# Reshaping an antibody Fv against a Pontibacter STAS/SEC14 domain-containing protein

The surface this antibody covers is mostly helical, with a strand and several loops at its edges, and it mixes hydrophobic side chains with glutamines and acidic residues. It belongs to a STAS/SEC14 domain-containing protein from Pontibacter.

Target sequence: MSENAPDYIRIHVNREKHLMHSIWLRDVSSEQLRAGVLQFLQIIQQEDIWYWIVDARLLRSPSVTDQRWILKEVSPVLIASNLRKLARIGNSDVFTYMAYENIVEKTHEQFTVKTAFAQFTTYEAALNWINLID

Starting Fv: VH: DVKLVESGGGLVKLGGSLKLSCAASGFKFIYNYMSWVRQTPEKRLELVATISPAGSLKYHPDTMKGRFTISRDNAKNTLYLQMSSLKSEDTALYYCARLGVPSSGKSTYWGQGTTLTVSS VL: DVVMTQTPLSLPVSLGDPASISCRSSQSVLYNNVITILHWYLQKPGQSPKLLIYKVSDRLSGVPDKFSGSGSGTDFTLKISRVEAEDQGVYFCSQGNFMKSTFGGGTKLEIK

Structure prediction before any mutation:
């Protein structure tokens, strides 16, 4: 499996709409989670991405260690980018939903955050939210 | 203006140790992945190490693993490279660098370099 | 690891002539079928490397349009339409993400 194209993620970019749609194709280890997220961040930083929809329906709830990693290492990169909206597509698991809401709350406490965040259960709902006029 | 200023290079004997420093200013150091890149006497460029913004992820090529350790002090905007068990092939000019190119099209950042010479 | 091979290693050129430098990667540098992170640098004598071209063909602000980059897959080219004395130095290609980068061996361009 090439490091350049892992088999556990898929990424689509619409450059005209400044939209990245990333998809987790299966549940993964913490090591794979971090490797995949780093690849998403590279694209966000190197392309002019304003809107990110991440399909995480096949991922399990993040461990406490993974939550801390996201807060510490991911948030600064997103804040420094052009990202305006981040939509997470998840399953109906309340614990996972609350874990990501808590990460967002802690991010707002520690950083000046410009990116809007919301969670959905379908791509269509996420895309509709992305397309709302501010 | 962006500045990256390396220091701490010098002449060291085989098997010795040395710590390099890089003072950063003019950009948001704490938001950036930072790297050390060396240039050999043959002018080849080699990545030596990379560190994530919070310092929780570090990369070293296999040839440097166990001998070199990258670190950072975000309160001081300073990047470090601790080197040990130095070999003759470690003789090089060592650059502090930010190698990422943001979507805004800003350049990569490089310092002037600090020279390490490993003598027998 | 991705190995970057540059040719030629030495490129003497007459003033005003075009120049072409090749960079070949040992495997595709197309990440996630989305982005090719292939950059070109110029290092002038006594200076650190300076970015000219990023993402294969995008010129950095302030870089003259006589520099153009092209290529795909594993084969990439930097062209200089009219070489001037200020273009002398060592040119490097590179590939990689935040964490890992590899560089070509360099091409020394000089006016003969």
């Amino acid at each position: 499996m090439s490091e350049n194209a892992p088999d556990y993620i898929r990424i689509h970019v619409n450059r005209e709409k400044h939209l990245m749609h990333s998809i987790w194709l299966r549940d993964v280890s913490s090591e794979q989670l971090r490797a995949g997220v780093l690849q998403f961040l590279q694209i966000i930083q190197q392309e002019d991405i304003w809107y990110w929809i991440v399909d995480a329906r096949l991922l399990r709830s993040p461990s406490v260690t993974d939550q801390r990693w996201i807060l510490k290492e991911v948030s600064p990169v997103l804040i420094a980018s052009n990202l305006r909206k981040l939509a997470r597509i998840g399953n109906s698991d309340v614990f996972t939903y609350m874990a990501y809401e808590n990460i967002v709350e802690k991010t707002h406490e520690q950083f000046t955050v410009k990116t809007a965040f919301a969670q959905f259960t379908t791509y269509e709902a996420a895309l509709n939210w992305i397309n709302l006029i501010d | 203006d962006v500045k990256l200023v390396e220091s701490g290079g010098g002449l060291v004997k085989l098997g010795g140790s040395l710590k390099l420093s890089c003072a950063a200013s003019g950009f948001k150091f704490i938001y950036n992945y930072m790297s050390w890149v060396r240039q050999t006497p043959e002018k080849r460029l080699e990545l030596v190490a990379t560190i994530s913004p919070a310092g929780s992820l570090k990369y070293h090529p296999d040839t440097m693993k166990g001998r070199f350790t990258i670190s950072r002090d975000n309160a001081k905007n300073t990047l470090y490279l601790q080197m040990s068990s130095l070999k003759s092939e470690d003789t090089a000019l060592y650059y502090c660098a930010r190698l990422g190119v943001p979507s805004s099209g800003k350049s990569t950042y490089w310092g002037q370099g600090t020279t390490l010479t490993v003598s027998s | 690891d991705v190995v970057m091979t540059q040719t030629p290693l030495s490129l003497p050129v007459s003033l005003g002539d075009p120049a072409s430098i090749s960079c070949r990667s040992s495997q595709s540098v197309l990440y996630n079928n989305v982005i090719t992170i292939l950059h070109w640098y110029l290092q002038k004598p006594g200076q650190s490397p300076k970015l000219l071209i990023y993402k294969v063909s995008d010129r950095l602000s302030g870089v003259p349009d006589k520099f153009s980059g092209s290529g795909s897959g594993t084969d990439f080219t930097l062209k200089i339409s009219r070489v001037e004395a200020e273009d002398q130095g060592v040119y490097f290609c590179s590939q990689g993400n935040f964490m890992k980068s590899t560089f070509g061996g360099g091409t020394k361009l000089e006016i003969k």

Every structure and binding effect described here is computed by a predictive model, not measured. The prefixes H: and L: mark the antibody's heavy and light chains, each numbered sequentially, and unprefixed residues belong to the target. Each design is compared with the parent sequence, the best one so far.

## H:Ser52Asn, H:Ser103Gly and L:Asn32His

The predicted effect is strongly negative, and the model cannot place the antibody reliably. In the parent, H:Ser52 in CDR-H2 hydrogen-bonds to Glu73, H:Ser103 in CDR-H3 to Asn82, and L:Asn32 in CDR-L1 to Gln39. Such bonds depend on side-chain reach, and any of the three replacements could disrupt one.

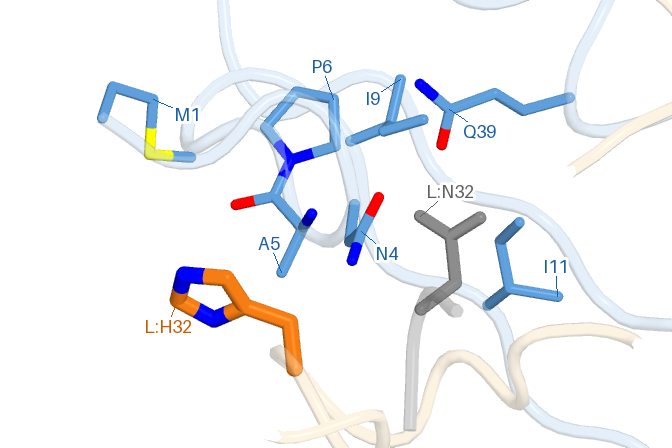
L:Asn32His laid onto the parent's pose near Asn4, Ile11 and Gln39, with the old side chain gray, the new one orange and target residues blue. Here and below, any dashes link polar atoms that lie close in one sampled model; the discussion ignores those that don't recur across predictions.

## L:Tyr31Ser and L:Phe98Glu

This design underperforms badly in silico, with no dependable pose. It removes rings that pack against Asn4 and, from CDR-L3, against Leu41, Gln42 and Gln45. A carboxylate beside Leu41 is plausibly costly.

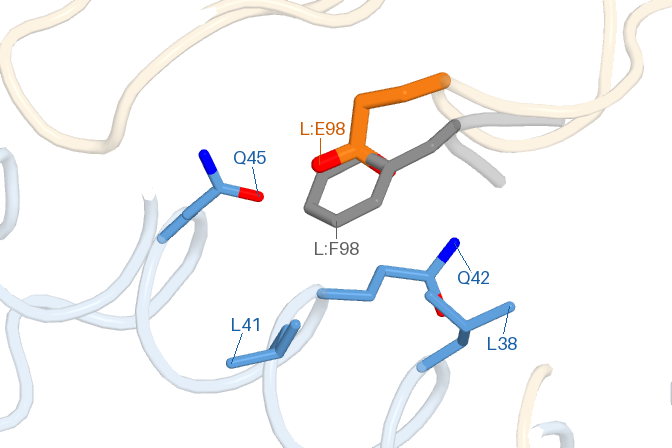
L:Phe98Glu with Leu38, Leu41, Gln42 and Gln45.

## H:Ile30Phe, H:Ser56Arg and L:Ile35Asp

These replacements are predicted to be highly deleterious, leaving the binding mode uncertain. H:Ile30 only grazes Pro76, but H:Ser56 bonds to Glu73 through backbone and side chain, and arginine may be too long there. L:Ile35 rests against Glu47, which would probably repel aspartate.

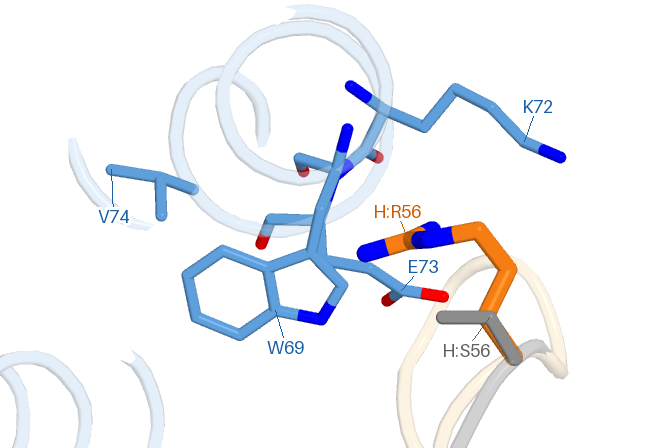
H:Ser56Arg laid onto the parent's pose beside Trp69, Lys72 and Glu73.

## H:Ile30Val, H:Leu57Val and H:Ser103Glu

The combination is predicted to be neutral, and the parent stays. H:Val30 still brushes Pro76, while the shorter H:Val57 keeps Trp69 but loses Leu38. H:Glu103 gives up serine's bonds to Gln45 and Asn82, suggesting that these are dispensable, although new packing of H:Tyr31 on Phe111 may compensate.

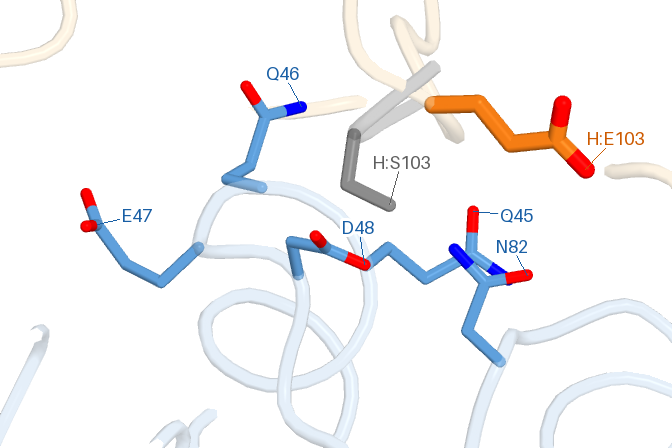
H:Ser103Glu with Gln45, Asp48 and Asn82.

## H:Tyr31Asn and L:Tyr31His

Here the predicted effect is large and negative. In CDR-H1, H:Tyr31 covers Pro76, Ile79 and Ala80, whereas asparagine reaches only Pro76. L:His31 keeps its packing on Asn4 and adds a hydrogen bond, so the uncovered hydrophobic patch is the likelier cause.

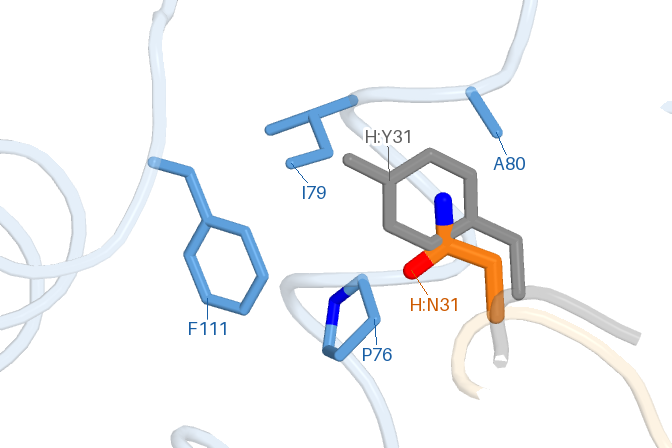
H:Tyr31Asn with Pro76, Ile79, Ala80 and Phe111.

## H:Ser56Arg and L:Phe98Ile

The pair falls far below the parent in silico and yields no trustworthy complex. Isoleucine keeps L:98 hydrophobic, while arginine again displaces the serine bonded to Glu73. Opposite charge may not make up for a poor fit, though neither replacement is tested alone.

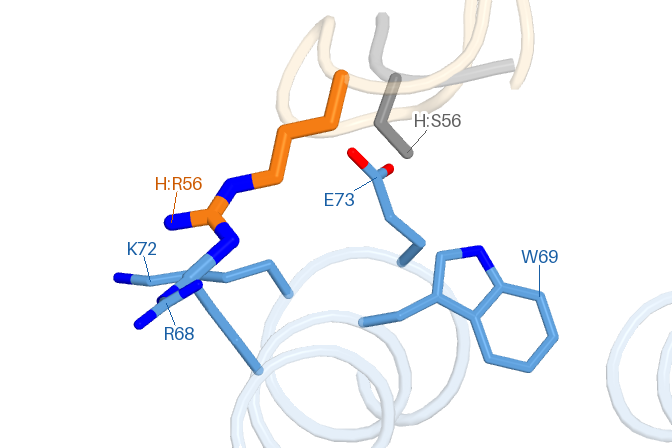
H:Ser56Arg with Arg68, Trp69, Lys72 and Glu73.

## H:Pro53Gly, H:Pro102Asp and L:Tyr31Lys

A strongly deleterious effect is predicted, and the pose is unresolved. H:Pro53 lies lightly against Glu73 and Val77, H:Pro102 skims Gln45, and L:Tyr31 packs on Asn4. These modest contacts explain little, but losing two prolines may loosen the heavy-chain loops.

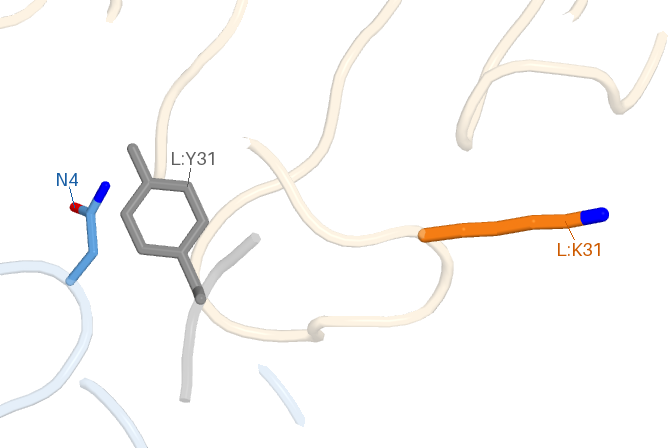
L:Tyr31Lys laid onto the parent's pose near Asn4.

## H:Ser56Gly, H:Leu57Tyr and L:Tyr31Phe

This design underperforms in silico. H:Gly56 retains only the backbone bond to Glu73, neighboring H:Gly55 loses its own, and H:Tyr57 abandons leucine's packing on Leu38 and Trp69. L:Phe31 moves from Asn4 to Gln39, Gln42 and Ile43, apparently without offsetting the CDR-H2 losses.

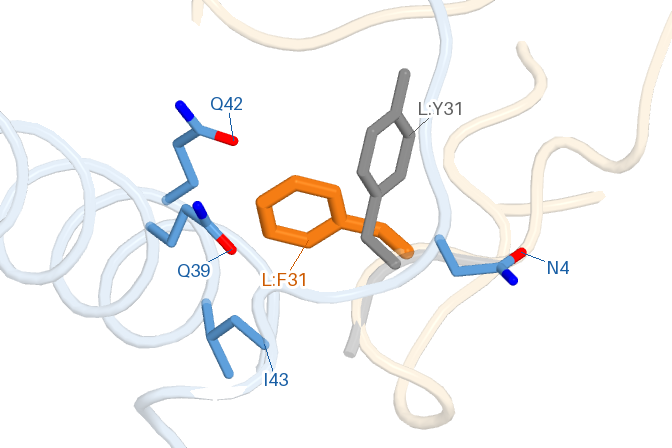
L:Tyr31Phe with Asn4, Gln39, Gln42 and Ile43.

## L:Asn32Thr and L:Ile37Tyr

The predicted effect is sharply negative, with no clear docking arrangement. L:Asn32 bonds to Gln39 and the Asn4 backbone while touching Ile11, and threonine may be too short to reach Gln39. Tyrosine may also crowd Gln42, where L:Ile37 packs.

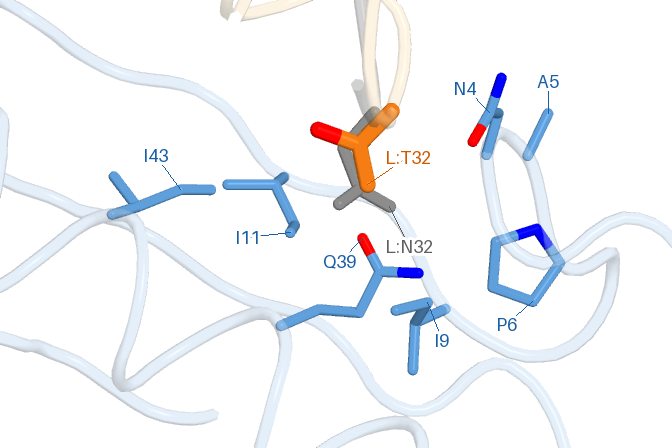
L:Asn32Thr with Asn4, Ile11, Gln39 and Ile43.

## H:Leu57Tyr and L:Phe98Ser

Together these are predicted to be deleterious. H:Tyr57 again leaves Leu38 and Trp69, and L:Ser98 loses Leu41 and scarcely reaches Gln42 and Gln45. The salt bridge from L:Lys100 to Glu3 also disappears. Thinner hydrophobic packing is a reasonable explanation.

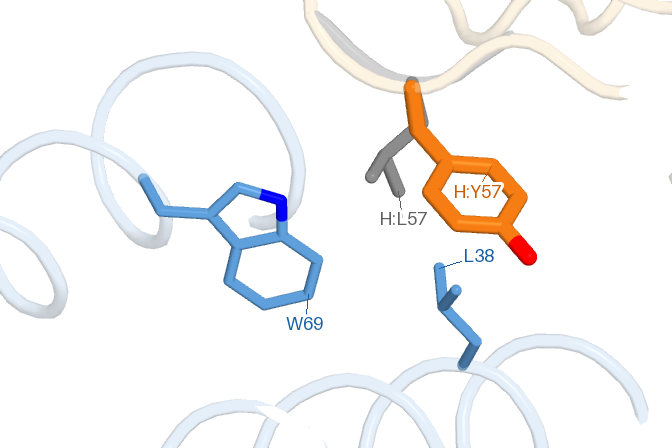
H:Leu57Tyr with Leu38 and Trp69.

## H:Ser52Thr and L:Leu30Asn

In silico, the design underperforms its parent. H:Thr52 preserves the hydrogen bond to Glu73 and adds packing, while L:Asn30 grazes Asn4 just as leucine does. The contacts do not explain the decline.

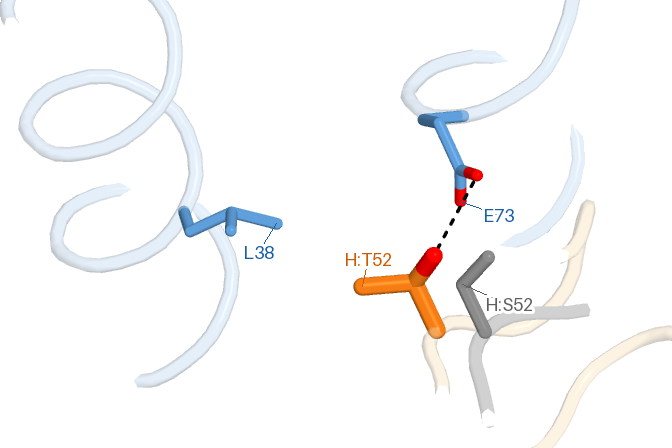
H:Ser52Thr with Leu38 and Glu73.

## H:Gly100Ile and L:Phe98Ile

The predicted effect is positive, and this design becomes the parent sequence. H:Gly100 in CDR-H3 has no steady target contact, but isoleucine packs on Gln46. L:Ile98 trades phenylalanine's contacts with Leu41, Gln42 and Gln45 for Leu38, and L:Ile37 shifts from Gln42 to Gln46. The branched side chains may fit this helix better, though their contributions cannot be separated. The result also points to H:Ser56Arg as the problem in the earlier pairing with L:Phe98Ile.

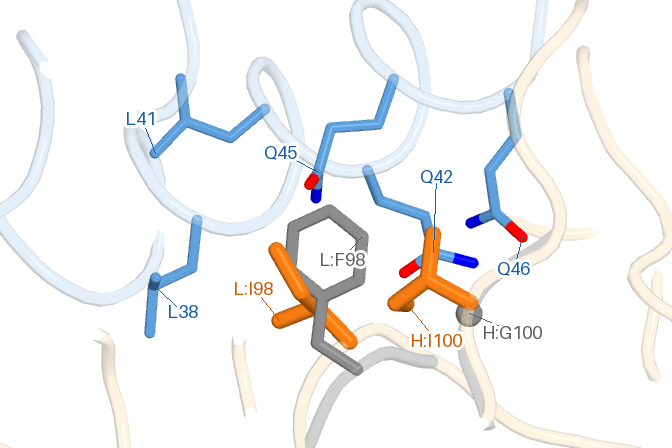
L:Phe98Ile and H:Gly100Ile with Leu38, Leu41, Gln42, Gln45 and Gln46.

## H:Ile30Ser, H:Lys106Pro and L:Val34Ile

This design outperforms the parent in silico, and all three replacements carry forward. L:Ile34 keeps valine's packing on Ile11, Val13 and Ile43 and its backbone bond to Arg15, perhaps filling the patch more fully. H:Ser30 remains marginal at Pro76, and H:Pro106, without steady target contact, might stiffen CDR-H3. H:Ser103 gains a bond to the Gln45 backbone while CDR-L1 loses its backbone bonds to Asn4, so the contacts offer no single explanation.

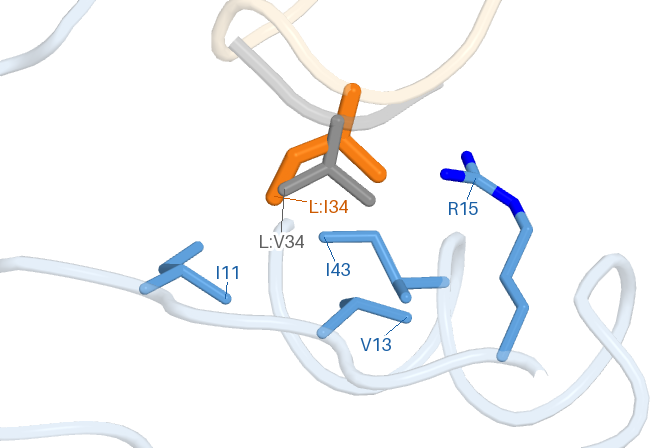
L:Val34Ile with Ile11, Val13, Arg15 and Ile43.

## H:Ala54Gly and H:Ser103Ala

Predicted to be beneficial, these replacements define the next parent. H:Gly54 sheds alanine's packing on Lys72 and Glu73 but keeps the backbone bond to Glu73. H:Ala103 retains the backbone bond to Gln45 and exchanges the hydroxyl's bond for packing on Glu47 and Asp48. L:Ile37 regains Gln42. Smaller side chains may let both loops settle more comfortably.

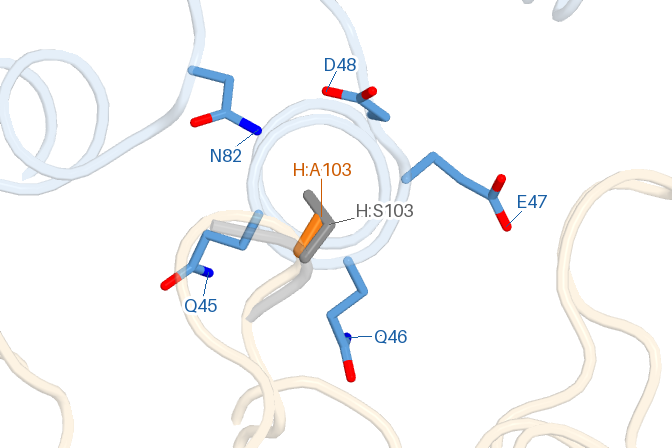
H:Ser103Ala with Gln45, Glu47 and Asp48.

## H:Ala103His and L:Ile98Phe

The pair has a negative predicted effect. H:His103 keeps alanine's contacts and adds Gln46. In this parent, L:Ile98 packs on Leu38 and Leu41 and bonds to Gln42 through its backbone; phenylalanine gains packing on Gln42 and Gln45 but loses Leu38 and that bond. H:Ser104 and L:Asn97 lose their bonds to Ala80 and Glu3, suggesting that the added bulk displaces neighbors.

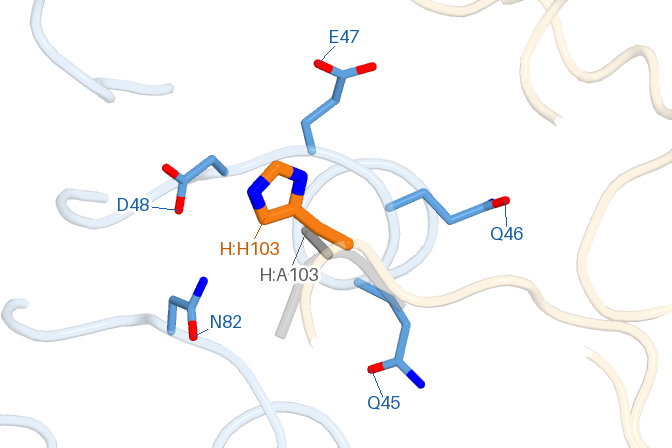
H:Ala103His with Gln45, Gln46, Glu47 and Asp48.

## H:Tyr31Phe and H:Pro53His

This combination is predicted to be strongly deleterious. H:Phe31 preserves tyrosine's packing on Pro76, Ala80 and Phe111. H:His53 turns proline's glancing contacts into bonds to Glu73 and packing on Val77, yet the H:Ser104 and L:Asn97 bonds vanish again. Histidine may distort the fit, although the missing tyrosine hydroxyl could also matter.

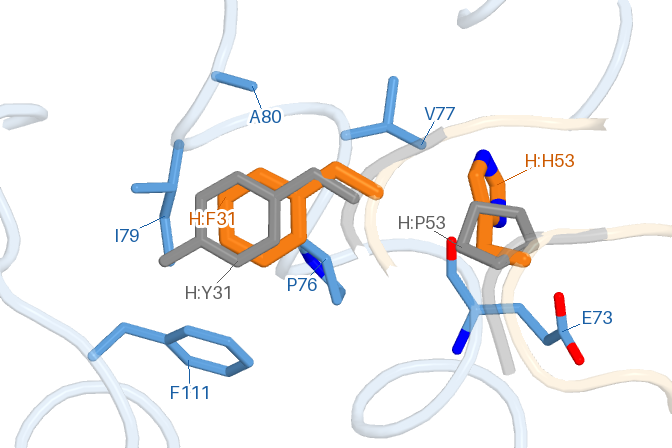
H:Tyr31Phe and H:Pro53His with Glu73, Pro76, Val77, Ala80 and Phe111.

## L:Ile37Leu and L:Ser101Ala

The predicted effect is neutral, so neither replacement is kept. L:Leu37 adds Gln46 to isoleucine's contact with Gln42, while H:Leu57 loses Trp69. Neither serine nor alanine at L:101 steadily contacts the target.

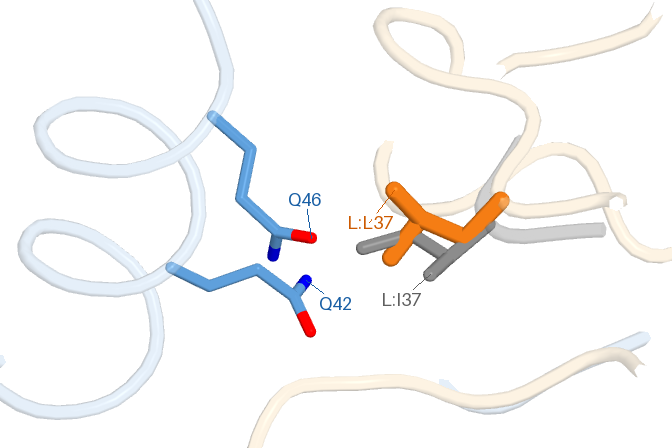
L:Ile37Leu with Gln42 and Gln46.

## The resulting Fv

The best design combines H:Ile30Ser, H:Ala54Gly, H:Gly100Ile, H:Ser103Ala, H:Lys106Pro, L:Val34Ile and L:Phe98Ile. It far outperforms the starting Fv in silico, and its interface is predicted with confidence.

Final Fv: VH: DVKLVESGGGLVKLGGSLKLSCAASGFKFSYNYMSWVRQTPEKRLELVATISPGGSLKYHPDTMKGRFTISRDNAKNTLYLQMSSLKSEDTALYYCARLIVPASGPSTYWGQGTTLTVSS VL: DVVMTQTPLSLPVSLGDPASISCRSSQSVLYNNIITILHWYLQKPGQSPKLLIYKVSDRLSGVPDKFSGSGSGTDFTLKISRVEAEDQGVYFCSQGNIMKSTFGGGTKLEIK

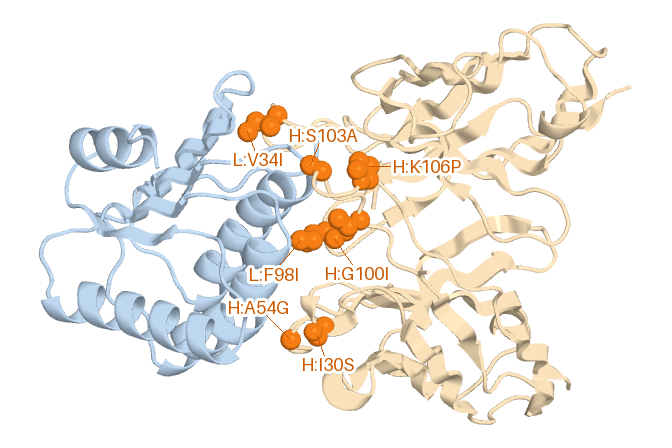
The final complex, with the target pale blue, the antibody pale orange and the side chains that differ from the start as orange spheres.

## What the target wants from a binder

The predictions favor a compact CDR-H2 that surrounds Glu73 with hydrogen bonds, using serines at H:52 and H:56 and glycine backbones at H:54 and H:55. They also favor aliphatic packing: H:Leu57 on Leu38 and Trp69, L:Ile98 on Leu38 and Leu41, H:Ile100 on Gln45 and Gln46, L:Ile34 on Ile11, Val13 and Ile43, and isoleucine or leucine at L:37 on Gln42.

H:Tyr31 supplies a ring over Pro76, Ala80 and Phe111, while the small H:Ala103 bonds to the Gln45 backbone. L:Asn32 provides an amide for Gln39, and L:Lys55 a salt bridge to Glu47.

Although the evidence comes from combined replacements, the predictions argue against arginine at H:56, tyrosine at H:57, polar side chains at L:98, asparagine at H:31, an acid at L:35, and replacing H:Pro53 or L:Asn32.